# Nanobody design against an actinomycete plasmid stabilization system protein

The starting design was a 125-residue nanobody (VHH) set against a plasmid stabilization system protein from Actinomycetes, possibly a single domain of it. Its CDR3 ran along an exposed target strand, while CDR1, CDR2 and the framework covered a helical face. All structures and binding changes here were computed, not observed.

Target sequence: MTYRLKYDLAAEAVHDAMPPAASERLSLALAAACEDPIGATEPYGEDDGVVRMLVTEHAIVVLLVGQVTKTLTVLQLSYTG

Starting nanobody: DVQLVESGGGLVNPGGSLRLSCAASGRISSLNILGWFRQAPGKEREFVVAITWNRYTADAVSLEGRFTISRDNAKNTVYLQINSLRPEDTAVYYCASLKLIRTPRPGEYELETYWGQGTLVTVSS

Predicted structure:
Amino acid sequence: MTYRLKYDLAAEAVHDAMPPAASERLSLALAAACEDPIGATEPYGEDDGVVRMLVTEHAIVVLLVGQVTKTLTVLQLSYTG
Amino acid sequence: DVQLVESGGGLVNPGGSLRLSCAASGRISSLNILGWFRQAPGKEREFVVAITWNRYTADAVSLEGRFTISRDNAKNTVYLQINSLRPEDTAVYYCASLKLIRTPRPGEYELETYWGQGTLVTVSS
């Protein structure tokens, strides 16, 4: 069962402003995480399966895994250049 | 709709290599991400590696770079090169097409996923 992807408004704006190559890499990583939230991400802090980190060449993402709602929420997105 | 047909699975010795192919057809566009997942006996299907139209890739960190994906956009075909095979790599390997589709709700996307039939890779122990 796949997860829906939701952005906080500020996070979506950061993604939308990325250069095309960085944006495409991030979209790939987010799509994979929607299909496999644990296998495609890393723990953020403690490995509780709820708050995950996703690192690409140009971005760091903090994700919230809503197992009941089947949503993956982008809480924070940092473009690293 | 998208159709995906895998090939290239088989029996290999530990330390060996194998190349899987996946031919994609149907409604494929530059927005479709193609990739590979696998399912070992008694385990859930897990992400392996994926590639975009412009050949940007991402892979599962636990696989230590032993899995390399490439694609031929003219043929709508993706390839998975598996090196240094281990018995724990024994699984059915599934080709997948992933596409994020914007919903009517702001900031929300659905994942549209299509799966191939799978191809079995067995690494002898």
């Amino acid at each position: 069962m796949t997860y829906r992807l939701k952005y906080d408004l500020a996070a979506e704006a950061v993604h939308d402003a990325m250069p095309p190559a960085a944006s495409e890499r991030l979209s790939l990583a987010l799509a994979a995480a929607c299909e496999d939230p644990i296998g495609a991400t890393e723990p953020y802090g403690e490995d509780d399966g709820v708050v995950r980190m996703l690192v690409t060449e140009h971005a760091i993402v903090v994700l919230l895994v809503g197992q009941v709602t089947k949503t993956l929420t982008v809480l924070q997105l940092s473009y690293t250049g | 709709d998208v159709q995906l047909v895998e090939s290239g699975g088989g029996l290999v010795n530990p330390g060996g290599s194998l190349r899987l192919s996946c031919a994609a057809s149907g409604r494929i566009s530059s927005l479709n991400i193609l990739g590979w997942f696998r399912q070992a006996p008694g385990k859930e299907r897990e992400f392996v590696v994926a590639i975009t139209w412009n050949r940007y890739t991402a892979d599962a960190v636990s696989l230590e770079g032993r899995f390399t994906i490439s694609r031929d956009n003219a043929k709508n075909t993706v390839y998975l090169q598996i090196n240094s095979l281990r018995p724990e790599d024994t699984a059915v390997y599934y080709c997948a097409s992933l596409k994020l589709i914007r919903t009517p709700r702001p900031g929300e996307y659905e994942l549209e996923t299509y799966w191939g039939q799978g191809t079995l890779v067995t690494v002898s122990s």

Numbering is sequential along each chain, with no antibody scheme. Every edit was made in the binder, starting from the best design so far.

Trial 1. I33T+E110I changed Ile33 in CDR1, which lay against target Leu28, and Glu110 in CDR3, which lay against target Arg4. For this variant, the predicted strength of binding grew, and both edits were carried forward. Each new residue kept the same partner, so the contacts did not explain the gain. Glu110 had formed no salt bridge, which may be why its charge was dispensable.

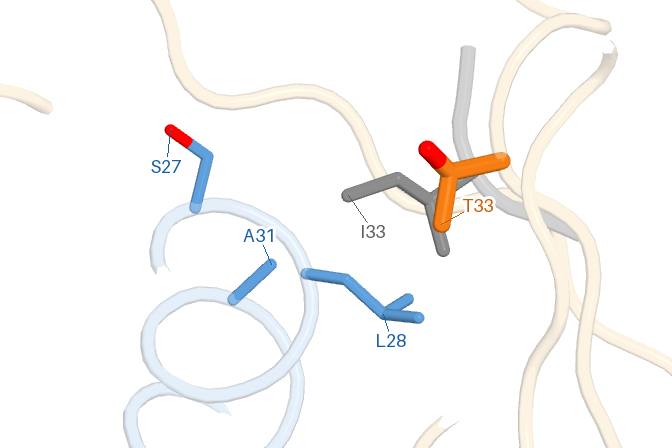
I33T near target Ser27, Leu28 and Ala31, with the old side chain gray, the new one orange and target residues blue. In every panel, a dashed line is a polar contact in that particular model; the text follows the consensus of the predictions, so the two can differ.

Trial 2. T52H+Y56N altered CDR2, where Thr52 hydrogen-bonded to target Glu24 and touched Leu28, and Tyr56 covered target Ala21, Glu24 and Arg25. With these edits in place, the binder was predicted to fall far below the best design so far. Asn56 made no lasting contact, and neither His52 nor binder Asn54 hydrogen-bonded to Glu24. Losing either the ring's coverage or those bonds could have been responsible.

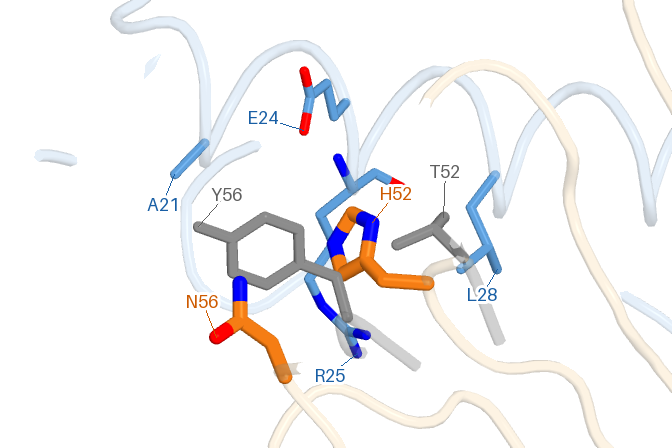
T52H+Y56N with target Ala21, Glu24, Arg25 and Leu28.

Trial 3. L100I replaced a CDR3 leucine resting on target Leu5 and Ala31. Predicted affinity declined sharply. Ile100 kept both partners and touched target Leu30, although binder Glu108 lost its packing against target Arg4. The contacts offered little explanation, but branching nearer the backbone may have strained the loop.

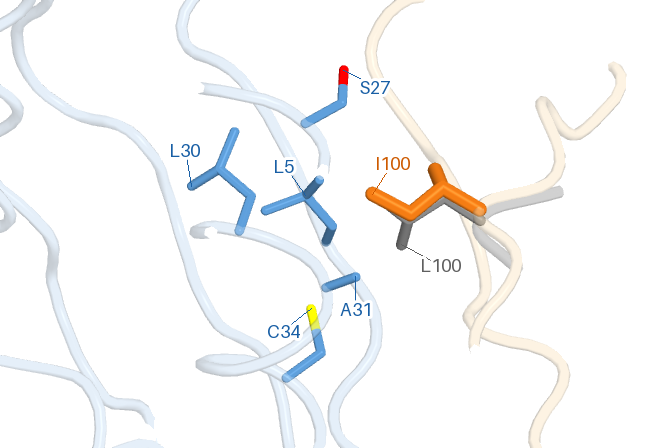
L100I with target Leu5, Ser27, Leu30, Ala31 and Cys34.

Trial 4. T33V+N54Q changed Thr33, against target Leu28, and CDR2 Asn54, hydrogen-bonded to target Glu24. Following these edits, the binder was expected to bind much less tightly. Val33 still met Leu28, but Gln54 merely touched Glu24, and binder Thr52 also lost its bond there. The longer amide may have disturbed this polar network, though it was not tested alone.

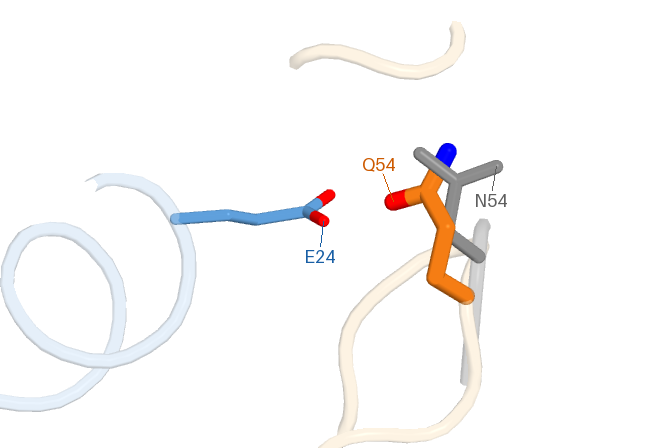
N54Q with target Glu24.

Trial 5. Y109V+I110E altered CDR3. Tyr109 paired its backbone with target Leu5, lay against Leu5 and Tyr7, and hydrogen-bonded to Glu12, while Ile110 touched target Arg4. For this variant, predicted binding weakened greatly, and no reliable pose emerged. Since the starting design had accommodated Glu110, the likelier cause was losing the tyrosine's ring and hydroxyl.

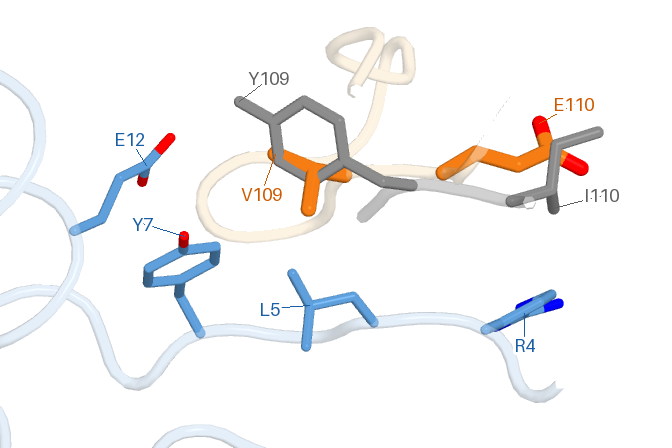
Y109V+I110E with target Arg4, Leu5, Tyr7 and Glu12.

Trial 6. T52S removed a methyl group from Thr52, which bonded to target Glu24 and touched Leu28. With T52S in place, the binder was predicted to outperform the best design so far, and the edit was kept. Ser52 retained the hydrogen bond but left Leu28. The hydroxyl seemed to be the useful part, and the methyl may have crowded it.

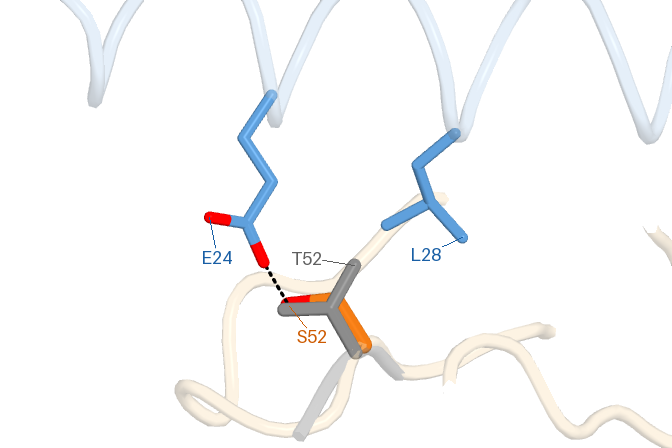
T52S with target Glu24 and Leu28.

Trial 7. E108G removed a CDR3 side chain that lay against target Arg4 and Lys6 and formed a salt bridge with Arg4. Predicted affinity dropped steeply, and the binder could not be placed with confidence. Glycine probably both forfeited the charge pairing and loosened the segment running along the target strand.

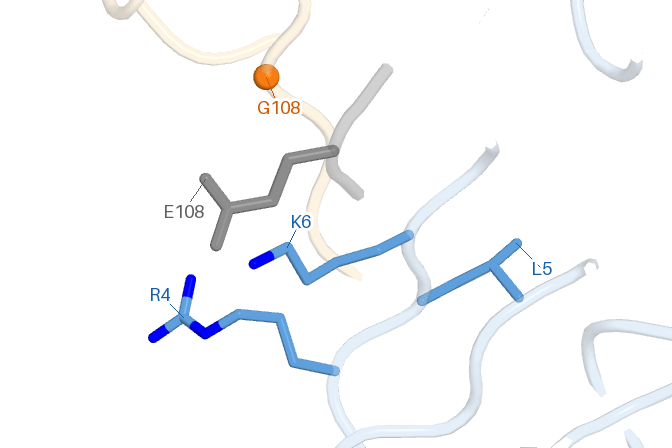
E108G with target Arg4, Leu5 and Lys6, the variant laid onto the earlier design's pose.

Trial 8. N54R+L100W replaced Asn54, bonded to target Glu24, and Leu100, then touching target Leu5, Leu30 and Ala31. Following these edits, the binder was expected to bind more tightly, and both were carried forward. Arg54 reached target Pro20 and Ala21 and made a salt bridge and a backbone hydrogen bond with Glu24. Trp100 kept leucine's partners, added target Cys34 and hydrogen-bonded to the backbone of Ser27. Binder Trp53 also gained a backbone bond to Glu24, while binder Phe47 shifted from target Asp36 to Glu35. Charge pairing and fuller hydrophobic coverage may both have helped.

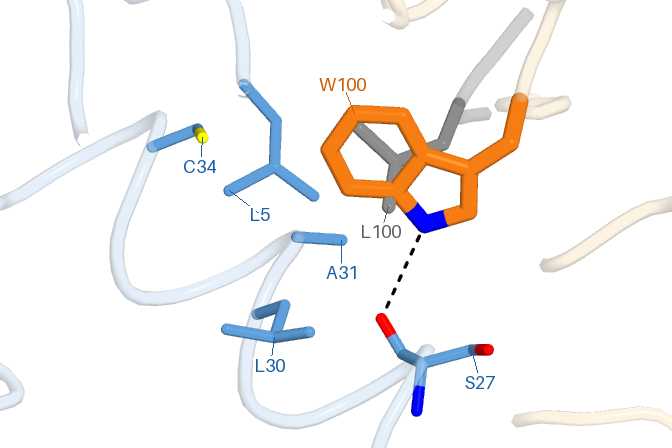
L100W with target Leu5, Ser27, Leu30, Ala31 and Cys34.

Trial 9. A50G+A58S changed Ala50, which grazed target Leu28, and Ala58, which rested on it. For this CDR2 variant, the predicted strength of binding shrank greatly. Gly50 still grazed Leu28, Ser58 had no stable partner, and binder Trp53 lost its bond to target Glu24. Added flexibility or polarity beside the leucine may have unsettled the loop.

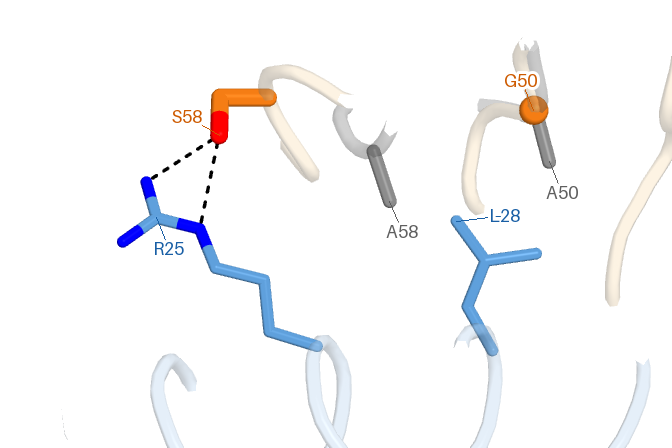
A50G+A58S with target Arg25 and Leu28, the old binder laid onto the new pose.

Trial 10. S52T+R54G changed Ser52, hydrogen-bonded to target Glu24, and Arg54, salt-bridged to it. With these edits in place, the binder was predicted to trail the best design so far by a wide margin. Thr52 regained target Leu28 but made no hydrogen bond, Gly54 only brushed Glu24, and the bond from binder Trp53 disappeared. Losing this polar grip was the probable cause.

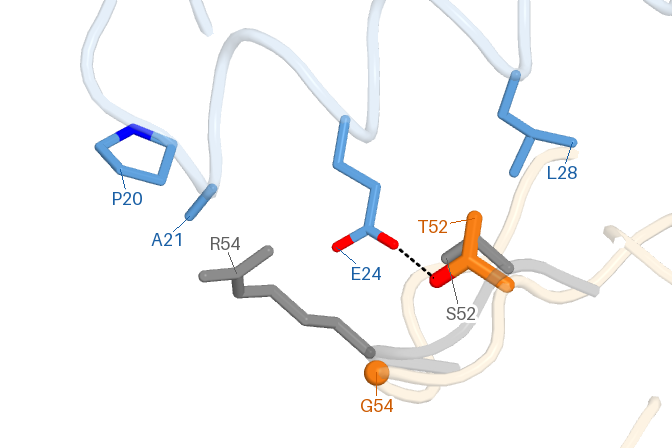
S52T+R54G with target Pro20, Ala21, Glu24 and Leu28.

Trial 11. Y56F+R102K changed Tyr56, against target Ala21 and Arg25, and CDR3 Arg102, by then only skimming target Glu12. Predicted affinity was about the same, and the edits were not kept. Phe56 retained the tyrosine's partners and added target Glu24, suggesting that the ring mattered more than the hydroxyl. Lys102 formed a salt bridge with Glu12, without a net gain for the pair.

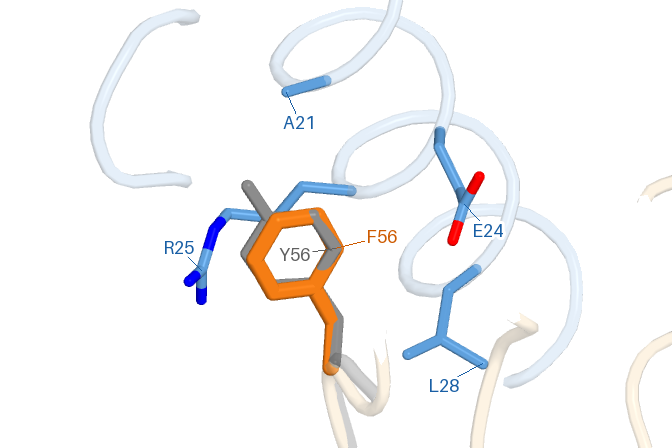
Y56F with target Ala21, Glu24, Arg25 and Leu28.

Trial 12. S52T+W100L restored the starting residues in place of Ser52, bonded to target Glu24, and Trp100, spanning target Leu5, Ser27, Leu30, Ala31 and Cys34. Following these edits, the binder was expected to bind less tightly. Thr52 kept the hydrogen bond, but Leu100 reached only Leu5 and Ala31. Reduced coverage may have contributed, although serine had already been favored over threonine on its own.

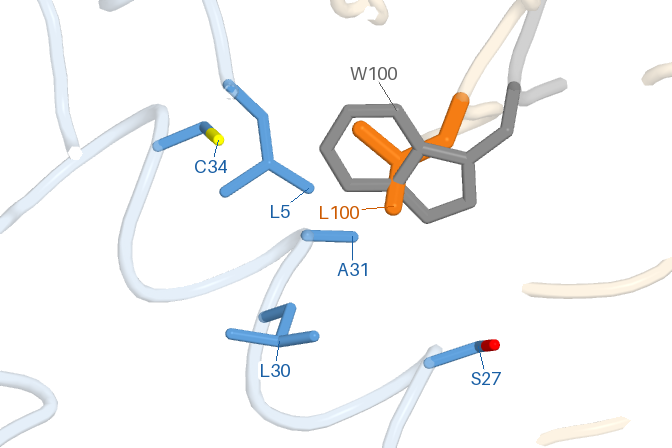
W100L with target Leu5, Ser27, Leu30, Ala31 and Cys34.

Trial 13. R54K+T57K replaced Arg54, engaged with target Pro20, Ala21 and Glu24, and Thr57, which grazed target Leu28. For this variant, predicted binding weakened greatly. Lys54 touched Glu24 without a salt bridge, and Lys57 found no steady partner. Arginine's broad guanidinium group may have offered more than charge alone, though T57K could have shared the blame.

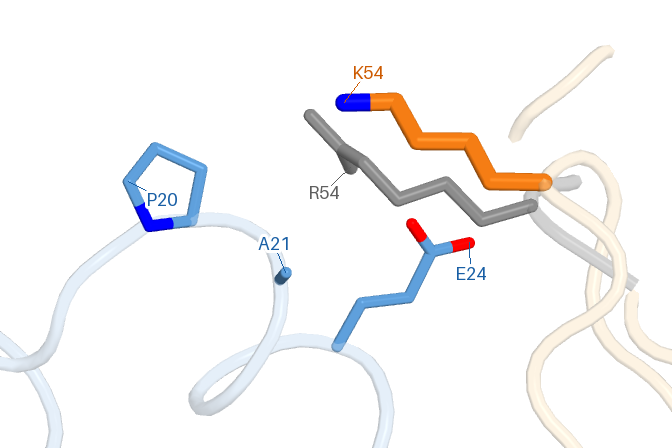
R54K with target Pro20, Ala21 and Glu24.

Trial 14. S52K+R55Y changed Ser52, bonded to target Glu24, and Arg55, which only brushed it. With these edits in place, the binder was predicted to do far worse than the best design so far. Neither new residue held a contact, and binder Trp53 lost its bond to Glu24. Despite its complementary charge, lysine was probably too long for position 52.

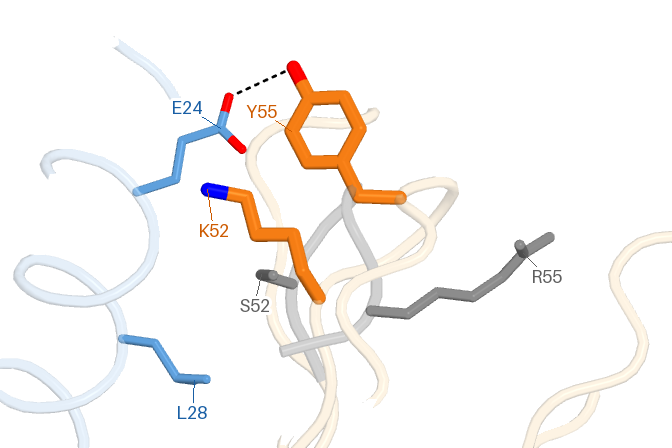
S52K+R55Y with target Glu24 and Leu28.

Trial 15. R54G+E108D changed Arg54, salt-bridged to target Glu24, and Glu108, salt-bridged to target Arg4. Predicted affinity declined. Asp108 preserved its salt bridge and its contact with target Lys6, whereas Gly54 kept only a backbone bond to Glu24. The missing arginine was therefore the likelier cause.

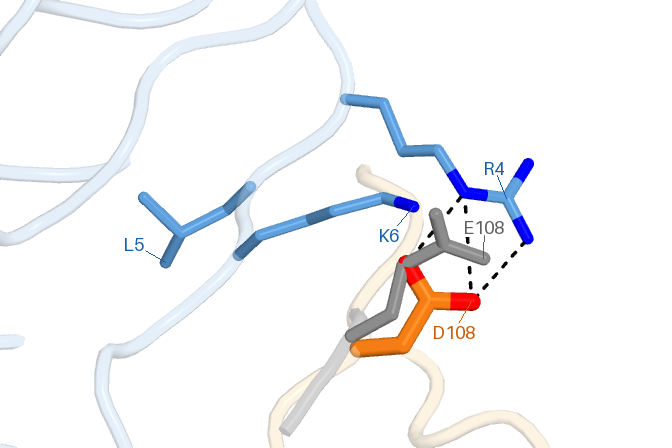
E108D with target Arg4, Leu5 and Lys6.

Trial 16. L111N replaced a CDR3 leucine lying against target Ala31. Following L111N, the binder was expected to bind less tightly. Asn111 still touched Ala31, but a polar amide probably suited that methyl group poorly. Binder Trp53 also lost its bond to target Glu24.

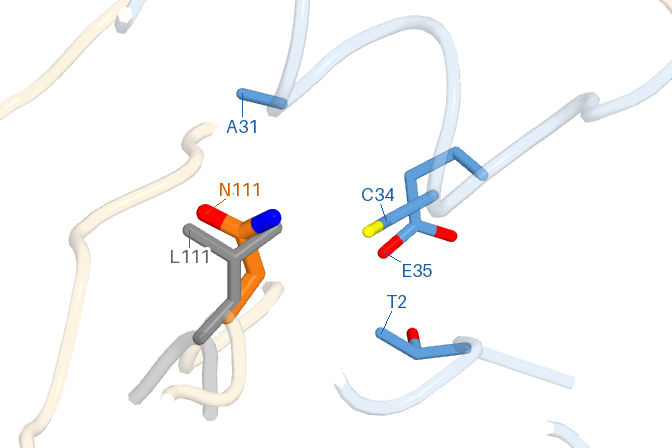
L111N with target Thr2, Ala31, Cys34 and Glu35.

The overall best came from trial 8 and carried I33T+T52S+N54R+L100W+E110I. It was predicted to bind far better than the starting design, with a confidently modelled interface.

Final nanobody: DVQLVESGGGLVNPGGSLRLSCAASGRISSLNTLGWFRQAPGKEREFVVAISWRRYTADAVSLEGRFTISRDNAKNTVYLQINSLRPEDTAVYYCASLKWIRTPRPGEYILETYWGQGTLVTVSS

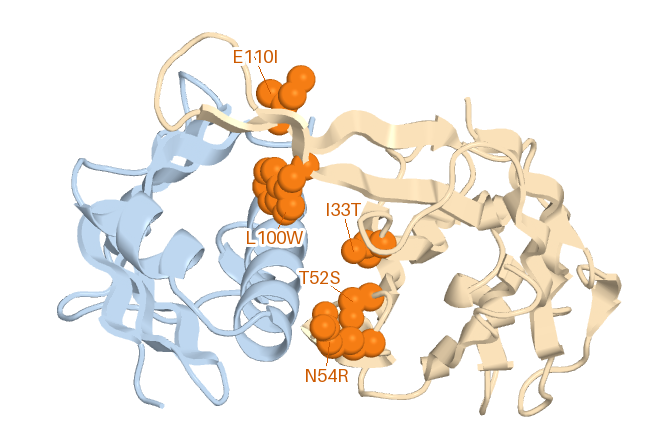
The final complex, with the target pale blue, the binder pale orange and side chains differing from the start as orange spheres.

Along the target strand, the predictions favored backbone pairing of binder Gly107 and Tyr109 with target Tyr7 and Leu5. They also favored an acid at binder position 108 facing target Arg4, and the Tyr109 side chain reaching target Glu12. Around target Glu24, they favored a small hydroxyl at binder position 52 and arginine at 54, with an aromatic ring at 56 over target Ala21 and Arg25.

On the target's hydrophobic surface, they favored tryptophan at binder position 100 between strand and helix, alanine at 58 against target Leu28, and leucine at 111 against target Ala31. They disfavored isoleucine at 100, glycine at 108 and asparagine at 111. On the less certain evidence of paired edits, they also argued against bulk at 52, glutamine, lysine or glycine at 54, polarity at 58, and removing the ring at 56 or 109.